# Designing a nanobody against a YbjN domain-containing protein

The target is a YbjN domain-containing protein from Nevskiaceae.

Target sequence: MTATELLNSLSPDDVAEALRKAGYRASLGDTPSGPQIQSAAQGLGFFVAFGNELPSEVGRYADFSFHCWIAIEGSLPAGLIEGWNEGKRFARLFRRNQLLVLTMDVLVAGGVAPGNLQAQIEIWDRVIQDFLHHLKRPVSNSASSNASHGAPEAAPASAASA

Starting nanobody, numbered sequentially along its chain: EVQLQESGGGLVQAGGSLRLSCAASGSLSGIDSMGWYRQAPGKQREVVAVITSFGLEVYVDSVKGRFTISRDNAKNTVYLQMNSLKPEDTAVYYCNVDYPDSDRPSEWGKGTLVTVSS

Folding the sequences together gives this model.
Amino acid sequence: MTATELLNSLSPDDVAEALRKAGYRASLGDTPSGPQIQSAAQGLGFFVAFGNELPSEVGRYADFSFHCWIAIEGSLPAGLIEGWNEGKRFARLFRRNQLLVLTMDVLVAGGVAPGNLQAQIEIWDRVIQDFLHHLKRPVSNSASSNASHGAPEAAPASAASA
Amino acid sequence: EVQLQESGGGLVQAGGSLRLSCAASGSLSGIDSMGWYRQAPGKQREVVAVITSFGLEVYVDSVKGRFTISRDNAKNTVYLQMNSLKPEDTAVYYCNVDYPDSDRPSEWGKGTLVTVSS
């Protein structure tokens, strides 16, 4: 590439290769919901799902998303999800049944520089790191961050038993 | 309109093993994930393990390293291999399927009892 060539779409192979170049394992497969890539970062499994397929180019997508799912044991600490969404950028956190779901969307429609995909992967790695720290911190009651001083590390929810 | 049939529950001594199976039949298109939940007497139903359509496995911390979820797509069956069982694993275990569309409610089996004696 000699100039600013823009990426307006990506194939699942493009994303899988970018993950591999960044040092992640990437297992690409087809599912009833479309192509997906299975991977892991820092001991957490994650997957990539693809969004809007271009009508004129089969197998090319305008967007994709990173997803990390965590099983909730017992009750979620009050304010865990709200604290993430209020205090963190790039990825949203929500509950789906007894799963805690972290999702980061990536759009390339309209064009991005070739290095953008690597930058998105770096952001996702940082998001996972922050998420692990967020899960290990004692979560204050909804009104105060100092309420649970000295609380021990917990799984996705700080309440261990019912 | 999915029908779920659990099997494999029973009585086992602590340290023992059991394998649960859940066969899904009916309208299977659109299933996003299959999983196992459990409910002990007087407690809320809670997740044990979930496996996505692509094979990503998610476990609650209390069973990691002891339980393994797996899926046979050809048979539309999900399995839960339970090793190193403890009395606190005693519960009714429910099979679950979930859908990507948030308007479609999850489907549940009738449950299979697992009793772990000390």

Every structure and binding effect described here is computed rather than measured.

## 1. F54Q and Y99W

The starting binder cannot be placed reliably on the target, so its Phe54 (CDR2) and Tyr99 (CDR3) have no known contacts. Are F54Q and Y99W harmful or helpful to the complex?

Harmful, by prediction. The mutant cannot be placed either, so no contact explains the result, and the starting design stays.

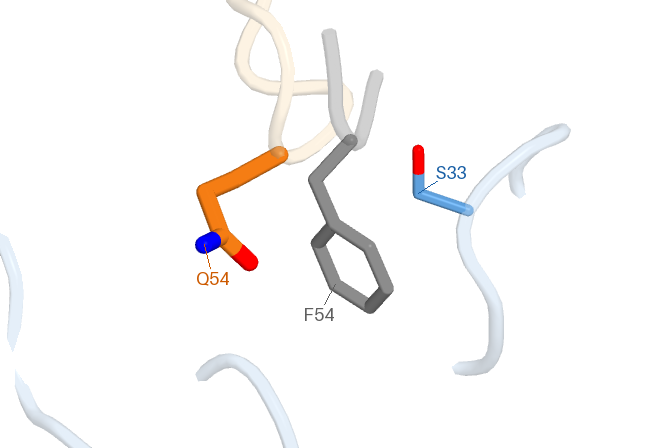
F54Q near target Ser33, with the old binder laid onto the new pose, the old side chain gray, the new one orange and the target blue. In every panel, a dashed line is a polar contact in that particular model; the discussion ignores those that don't recur across predictions.

## 2. S53A, G55E and Y59E

Binder Ser53, Gly55 and Tyr59 lie in CDR2, also without known partners. Does the S53A, G55E and Y59E mutant enhance binding?

No, it reduces predicted binding. Its position on the target is uncertain, leaving the cause open.

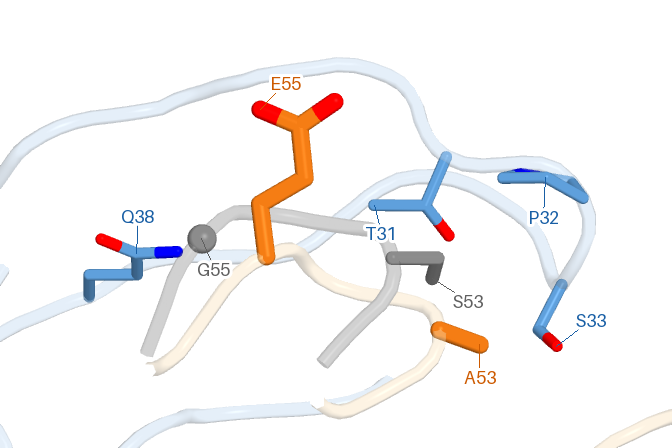
S53A and G55E with target Thr31, Pro32, Ser33 and Gln38.

## 3. F54Y and Y99F

If F54Y and Y99F went into the same unplaced binder, adding a hydroxyl to one ring and removing one from another, would the complex be more or less stable?

Less stable, the prediction says. Again there is no dependable structure to interpret.

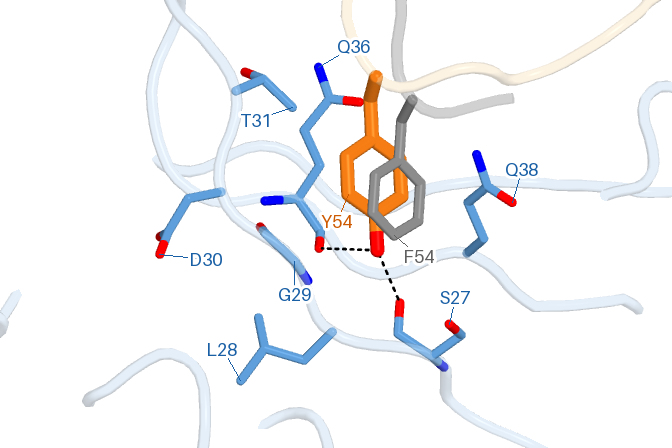
F54Y with target Ser27 to Thr31, Gln36 and Gln38.

## 4. D32L and L56F

No contacts can be assigned to binder Asp32 (CDR1) or Leu56 (CDR2). Do D32L and L56F damage the interface?

No, predicted binding benefits greatly, and this becomes the best design so far. The binder now has a defined site. Its Leu32 rests against target Trp69 and Arg96, and its Phe56 against target Gln38, Gly45, Phe46, Phe47, Ala159 and Ala160. Both nonpolar side chains probably suit this aromatic surface, though their contributions cannot be separated.

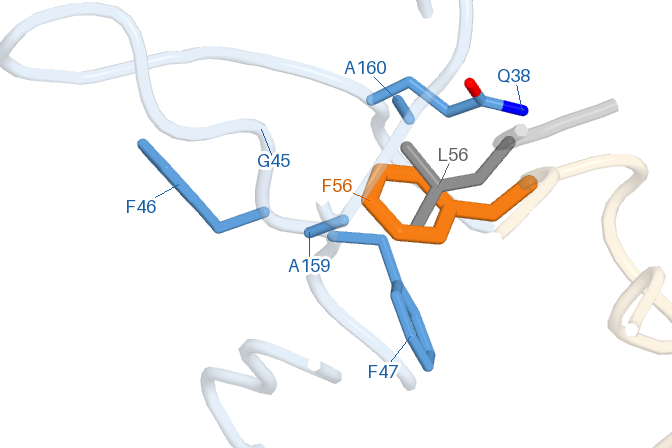
L56F with target Gln38, Gly45, Phe46 and Phe47.

## 5. S53L and F56M

Binder Ser53 grazes target Thr31 and Ser33, while binder Phe56 covers the target's Gly45 to Phe47 strand. How does predicted affinity change with S53L and F56M?

It falls sharply. Binder Leu53 meets target Pro32. Binder Met56 keeps the strand and reaches target Trp69, but loses target Gln38, Ala159 and Ala160. A flexible chain may replace a flat ring poorly, although the bulkier leucine could also be responsible.

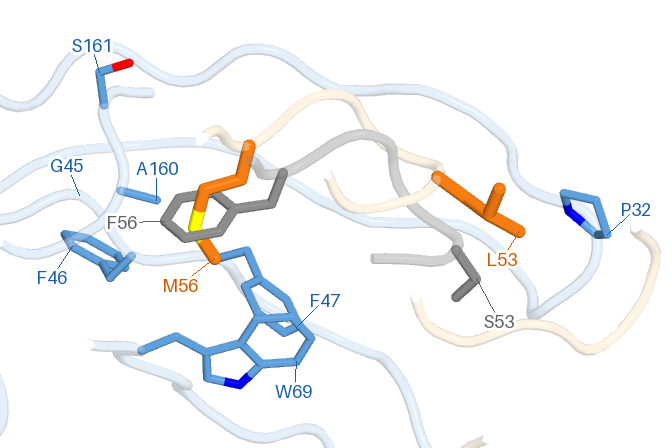
F56M and S53L with target Pro32, Gly45 to Phe47, and Trp69.

## 6. S53T

Binder Ser53 sits just within reach of target Thr31 and Ser33. Is S53T harmful or helpful?

Neither; it is predicted to be roughly neutral and is not kept. The threonine hydrogen-bonds to both residues, but binder Leu32 loses target Arg96, among other shifts. Gains and losses may cancel.

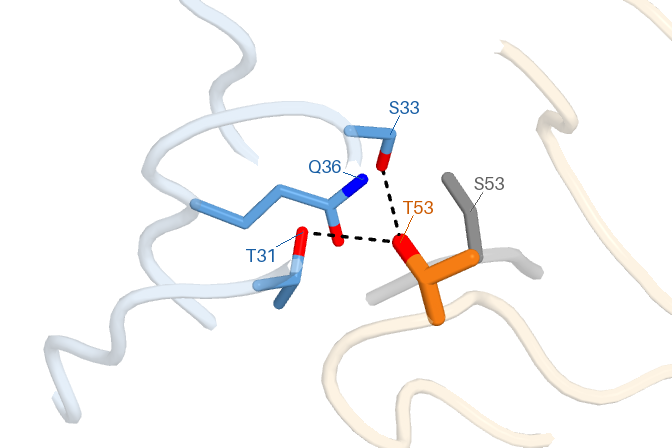
S53T with target Thr31, Ser33 and Gln36.

## 7. L32Q

Binder Leu32 leans on target Trp69 and Arg96. Does L32Q enhance binding?

Yes, it enhances predicted binding and is carried forward. Binder Gln32 retains target Trp69. New hydrogen bonds join binder Tyr37 to the backbone of target Asn97 and binder Thr52 to target Gln36, while binder Tyr99 loses one to target Arg96. The benefit may come from this resettling of the interface.

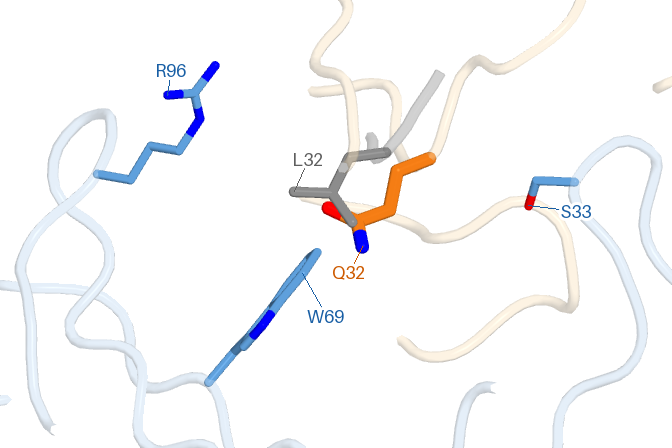
L32Q with target Ser33, Trp69 and Arg96.

## 8. F56I and S102P

Binder Phe56 contacts target Gln38 and Gly45 to Phe47, and the backbone of binder Ser102 (CDR3) hydrogen-bonds to target Arg96. With F56I and S102P, would the complex be more or less stable?

Far less stable, by prediction, with no reliable placement left. Isoleucine removes the ring and proline constrains the backbone; either could unseat the binder.

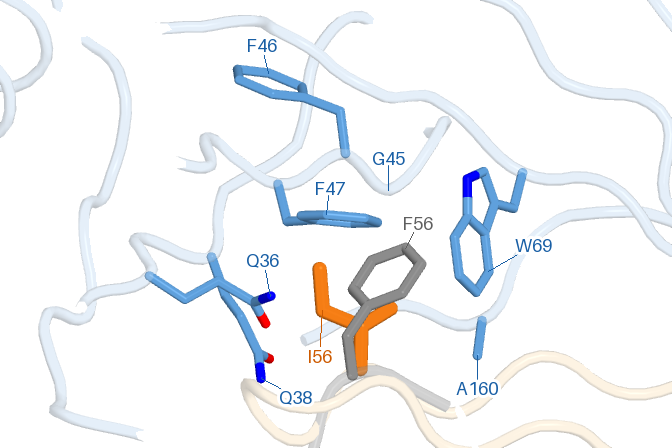
F56I laid onto the earlier design's pose, with target Gln38, Gly45 to Phe47, and Trp69.

## 9. F56V and S102T

Binder Phe56 still lies on the target's Gly45 to Phe47 strand, and binder Ser102 still bonds to target Arg96. Do F56V and S102T damage the interface?

Yes, predicted binding suffers badly. Binder Val56 reaches target Gln38 and Phe47 but misses Gly45 and Phe46, and binder Thr102 only brushes target Arg96. Valine is probably too short to cover the strand, though the lost hydrogen bond may matter too.

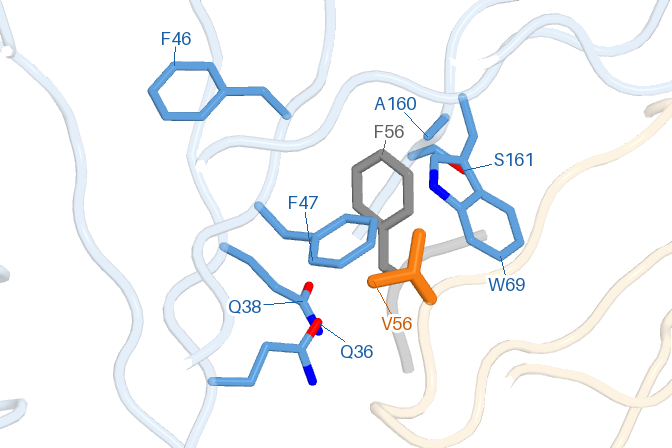
F56V with target Gln38, Phe46, Phe47 and Trp69.

## 10. R104P

Binder Arg104, in CDR3, hydrogen-bonds through its backbone to target Arg96. What does R104P do to predicted affinity?

It falls. The proline makes no lasting target contact, and binder Asp98 loses its hydrogen bond to target Asn97. Proline's rigid ring plausibly bends the loop out of its binding shape.

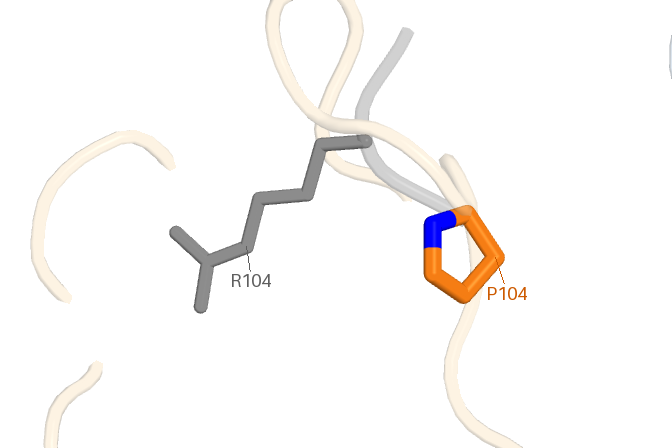
R104P, with the old binder laid onto the new pose and no target residue near enough to draw.

## 11. S33G, S102T and R104I

Binder Ser33 (CDR1) touches target Trp69, and the backbones of binder Ser102 and Arg104 bond to target Arg96. Are S33G, S102T and R104I harmful or helpful?

They are predicted to be harmful. Binder Gly33 loses steady contact with the target. At target Arg96, binder Ile104 preserves its hydrogen bond, while binder Thr102 touches without bonding. The loss at position 33 or 102 could explain the decline.

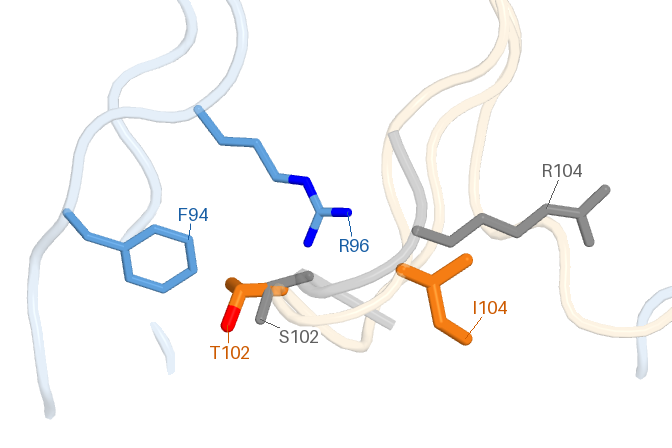
S102T and R104I with target Phe94 and Arg96.

## 12. Q32E and F56I

Binder Gln32 rests on target Trp69, and binder Phe56 on target Gln38 and Gly45 to Phe47. Does the Q32E and F56I mutant enhance binding?

No, it greatly reduces predicted binding, and the binder's position becomes uncertain. Mutant 8 shares F56I and behaves alike, which points to the missing ring, although a charge beside the tryptophan may also be costly.

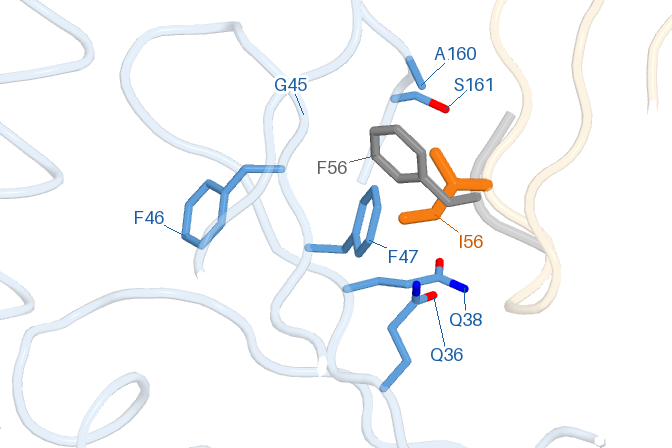
F56I with target Gln36, Gln38 and Gly45 to Phe47.

## 13. I31V, F54V and V58A

Binder Ile31 (CDR1) grazes target Ser33. Binder Phe54 spans target Ser27 to Gly29, Thr31, Gln36 and Gln38, and binder Val58 (CDR2) covers target Trp69 to Ala71. Would I31V, F54V and V58A make the complex more or less stable?

About equally stable, by prediction, so they are not kept. Binder Val54 and Ala58 cover less of the target, but binder Val31 gains target Pro32 and a backbone hydrogen bond with target Ser33, which may compensate.

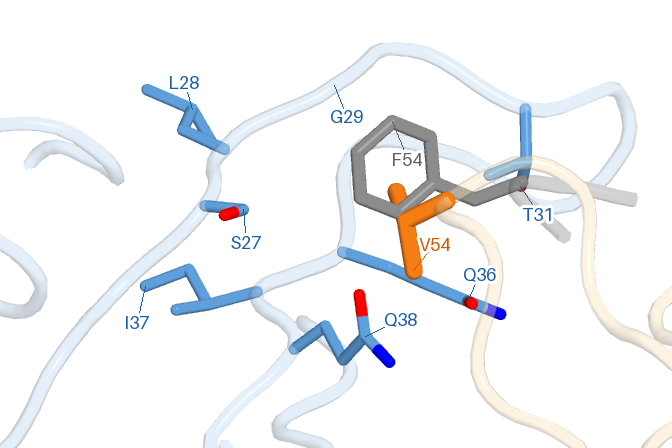
F54V with target Ser27 to Gly29, Gln36 and Gln38.

## 14. S33Y and F54H

Binder Ser33 touches target Trp69, while binder Phe54 faces a largely polar patch including target Thr31, Gln36 and Gln38. Do S33Y and F54H damage the interface?

No, predicted binding benefits, making this the best design so far. Binder Tyr33 spans target Trp69 and Leu99, and binder His54 hydrogen-bonds to target Gln38 and the backbone of target Gly29. Binder Ile31 also gains target Phe47, Ala49 and His67. Broader packing and a polar ring in polar surroundings may both contribute.

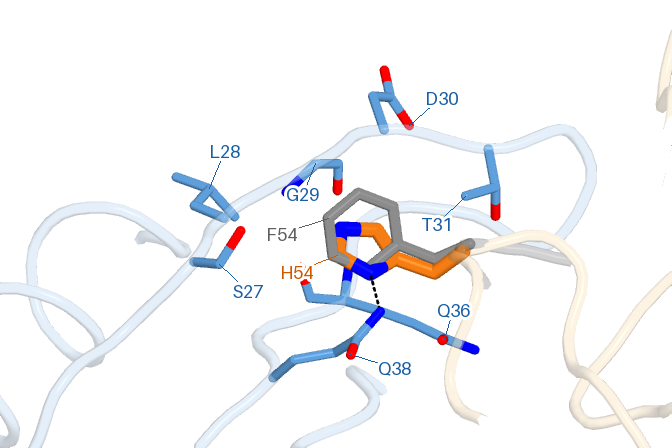
F54H with target Ser27 to Thr31, Gln36 and Gln38.

## 15. Q32L

Binder Gln32 now hydrogen-bonds to target Ser33. How does predicted affinity respond to Q32L?

It falls. The leucine lies against target Trp69 but cannot make that bond, and binder Ile31 loses target Phe47, Ala49 and His67. These losses apparently outweigh new hydrogen bonds from binder Tyr33 and Tyr37 to target Asn97.

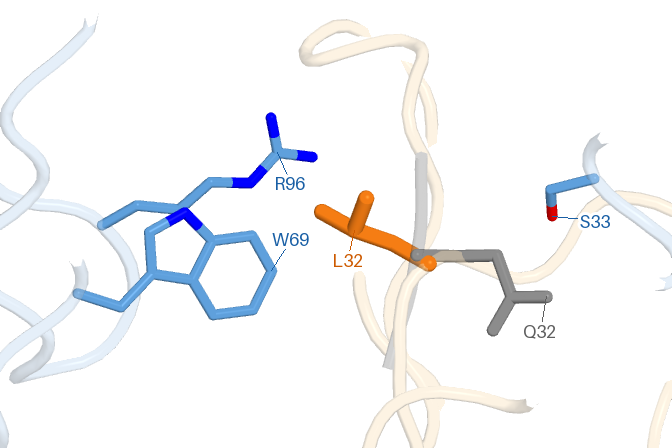
Q32L with target Ser33, Trp69 and Arg96.

## 16. G30N, Q32L and P100E

Target Ser33 is brushed by binder Gly30 (CDR1) and bonded to binder Gln32, while binder Pro100 (CDR3) sits against target Trp69 and Arg96. Are G30N, Q32L and P100E harmful or helpful?

Helpful, by prediction, and all are carried forward. Binder Leu32 contacts target Trp69 and Arg96, binder Glu100 only skims that arginine, and binder Asn30 has no steady partner. Binder Tyr33 gains a hydrogen bond to target Asn97, and binder Tyr37 and His54 bond to the backbones of target Gln98 and Ser33, respectively.

Because Q32L alone is unfavorable in mutant 15, its companions matter. Perhaps removing the proline frees room for leucine, or the glutamate's negative charge suits the nearby arginine.

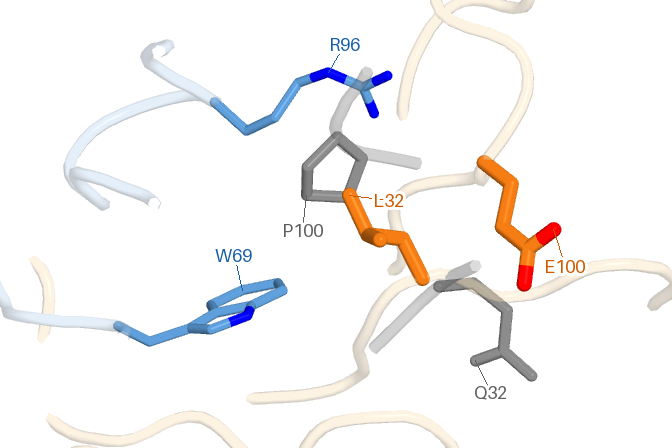
P100E and Q32L with target Trp69 and Arg96, the old binder laid onto the new pose.

## 17. H54Y, G55D and S106A

Binder His54 contacts target Ser33, Gln36, Phe47 and Ala49. The backbone of binder Gly55 bonds to target Gln38, and binder Ser106 (CDR3) grazes target Asn97. Does the H54Y, G55D and S106A mutant enhance binding?

No, predicted binding is about the same, and the mutant is set aside. Binder Tyr54 and Asp55 preserve the existing hydrogen bonds and add target Gly34 and Thr31, respectively. Binder Ala106 has no steady partner, and binder Glu57 loses target Ser161. These small changes probably balance.

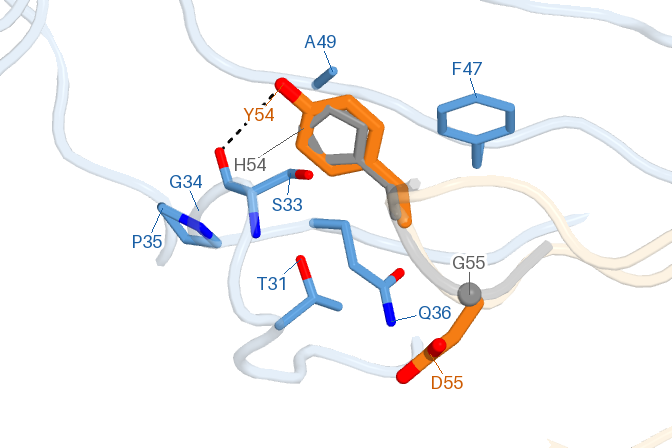
H54Y and G55D with target Thr31, Ser33 to Gln36, Phe47 and Ala49.

## 18. F56P and E100L

Binder Phe56 lies against target Gly45 to Phe47 and Trp69, and binder Glu100 lightly touches target Arg96. With F56P and E100L, would the complex be more or less stable?

Far less stable, by prediction, and the binder can no longer be placed reliably. Proline removes the aromatic ring and may distort CDR2, though E100L could contribute.

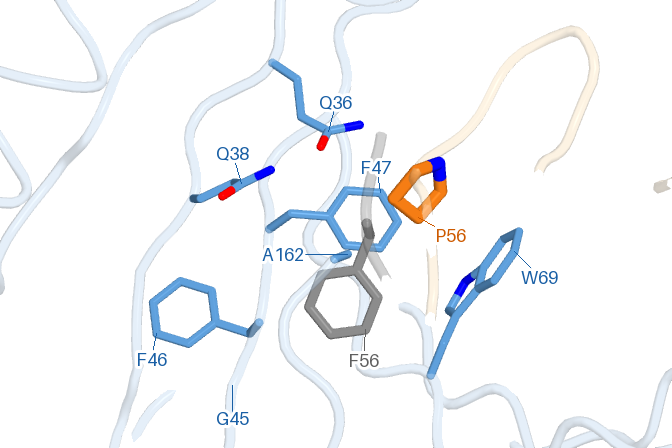
F56P with target Gln38, Gly45 to Phe47, and Trp69.

## The resulting design

The best design overall is mutant 16, predicted to bind far better than the start through a confidently modelled interface. It carries G30N, D32L, S33Y, F54H, L56F and P100E.

Final sequence: EVQLQESGGGLVQAGGSLRLSCAASGSLSNILYMGWYRQAPGKQREVVAVITSHGFEVYVDSVKGRFTISRDNAKNTVYLQMNSLKPEDTAVYYCNVDYEDSDRPSEWGKGTLVTVSS

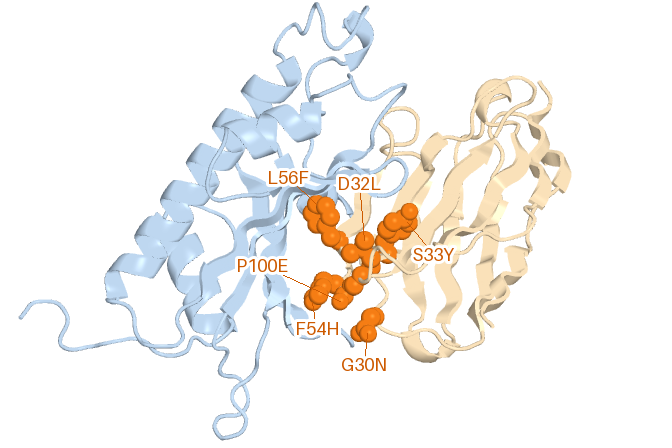
The final complex, with the target pale blue, the binder pale orange and side chains that differ from the start as orange spheres.

## What this target wants from a binder

The predictions favor covering the target's Gly45 to Phe47 strand, Trp69 and Leu99 with aromatic and nonpolar side chains, here binder Phe56, Tyr33, Leu32 and Val58. Phenylalanine at 56 has the most consistent support: every mutant replacing it fares far worse, although each carries a second substitution. Binder position 32 favors glutamine or leucine, depending on its neighbors.

Around that core, the predictions favor polar partners. A hydrogen-bonding ring, histidine or tyrosine, suits binder position 54. The target's Arg96 to Gln98 stretch takes hydrogen bonds from binder Tyr33, framework Tyr37 and the Tyr99 backbone, plus a salt bridge from binder Asp98.

They argue against non-aromatic residues at binder position 56 and proline at 104. Less certainly, since these are tested only in combinations, they disfavor an acid at 32, glycine at 33 and replacing the serine at 102.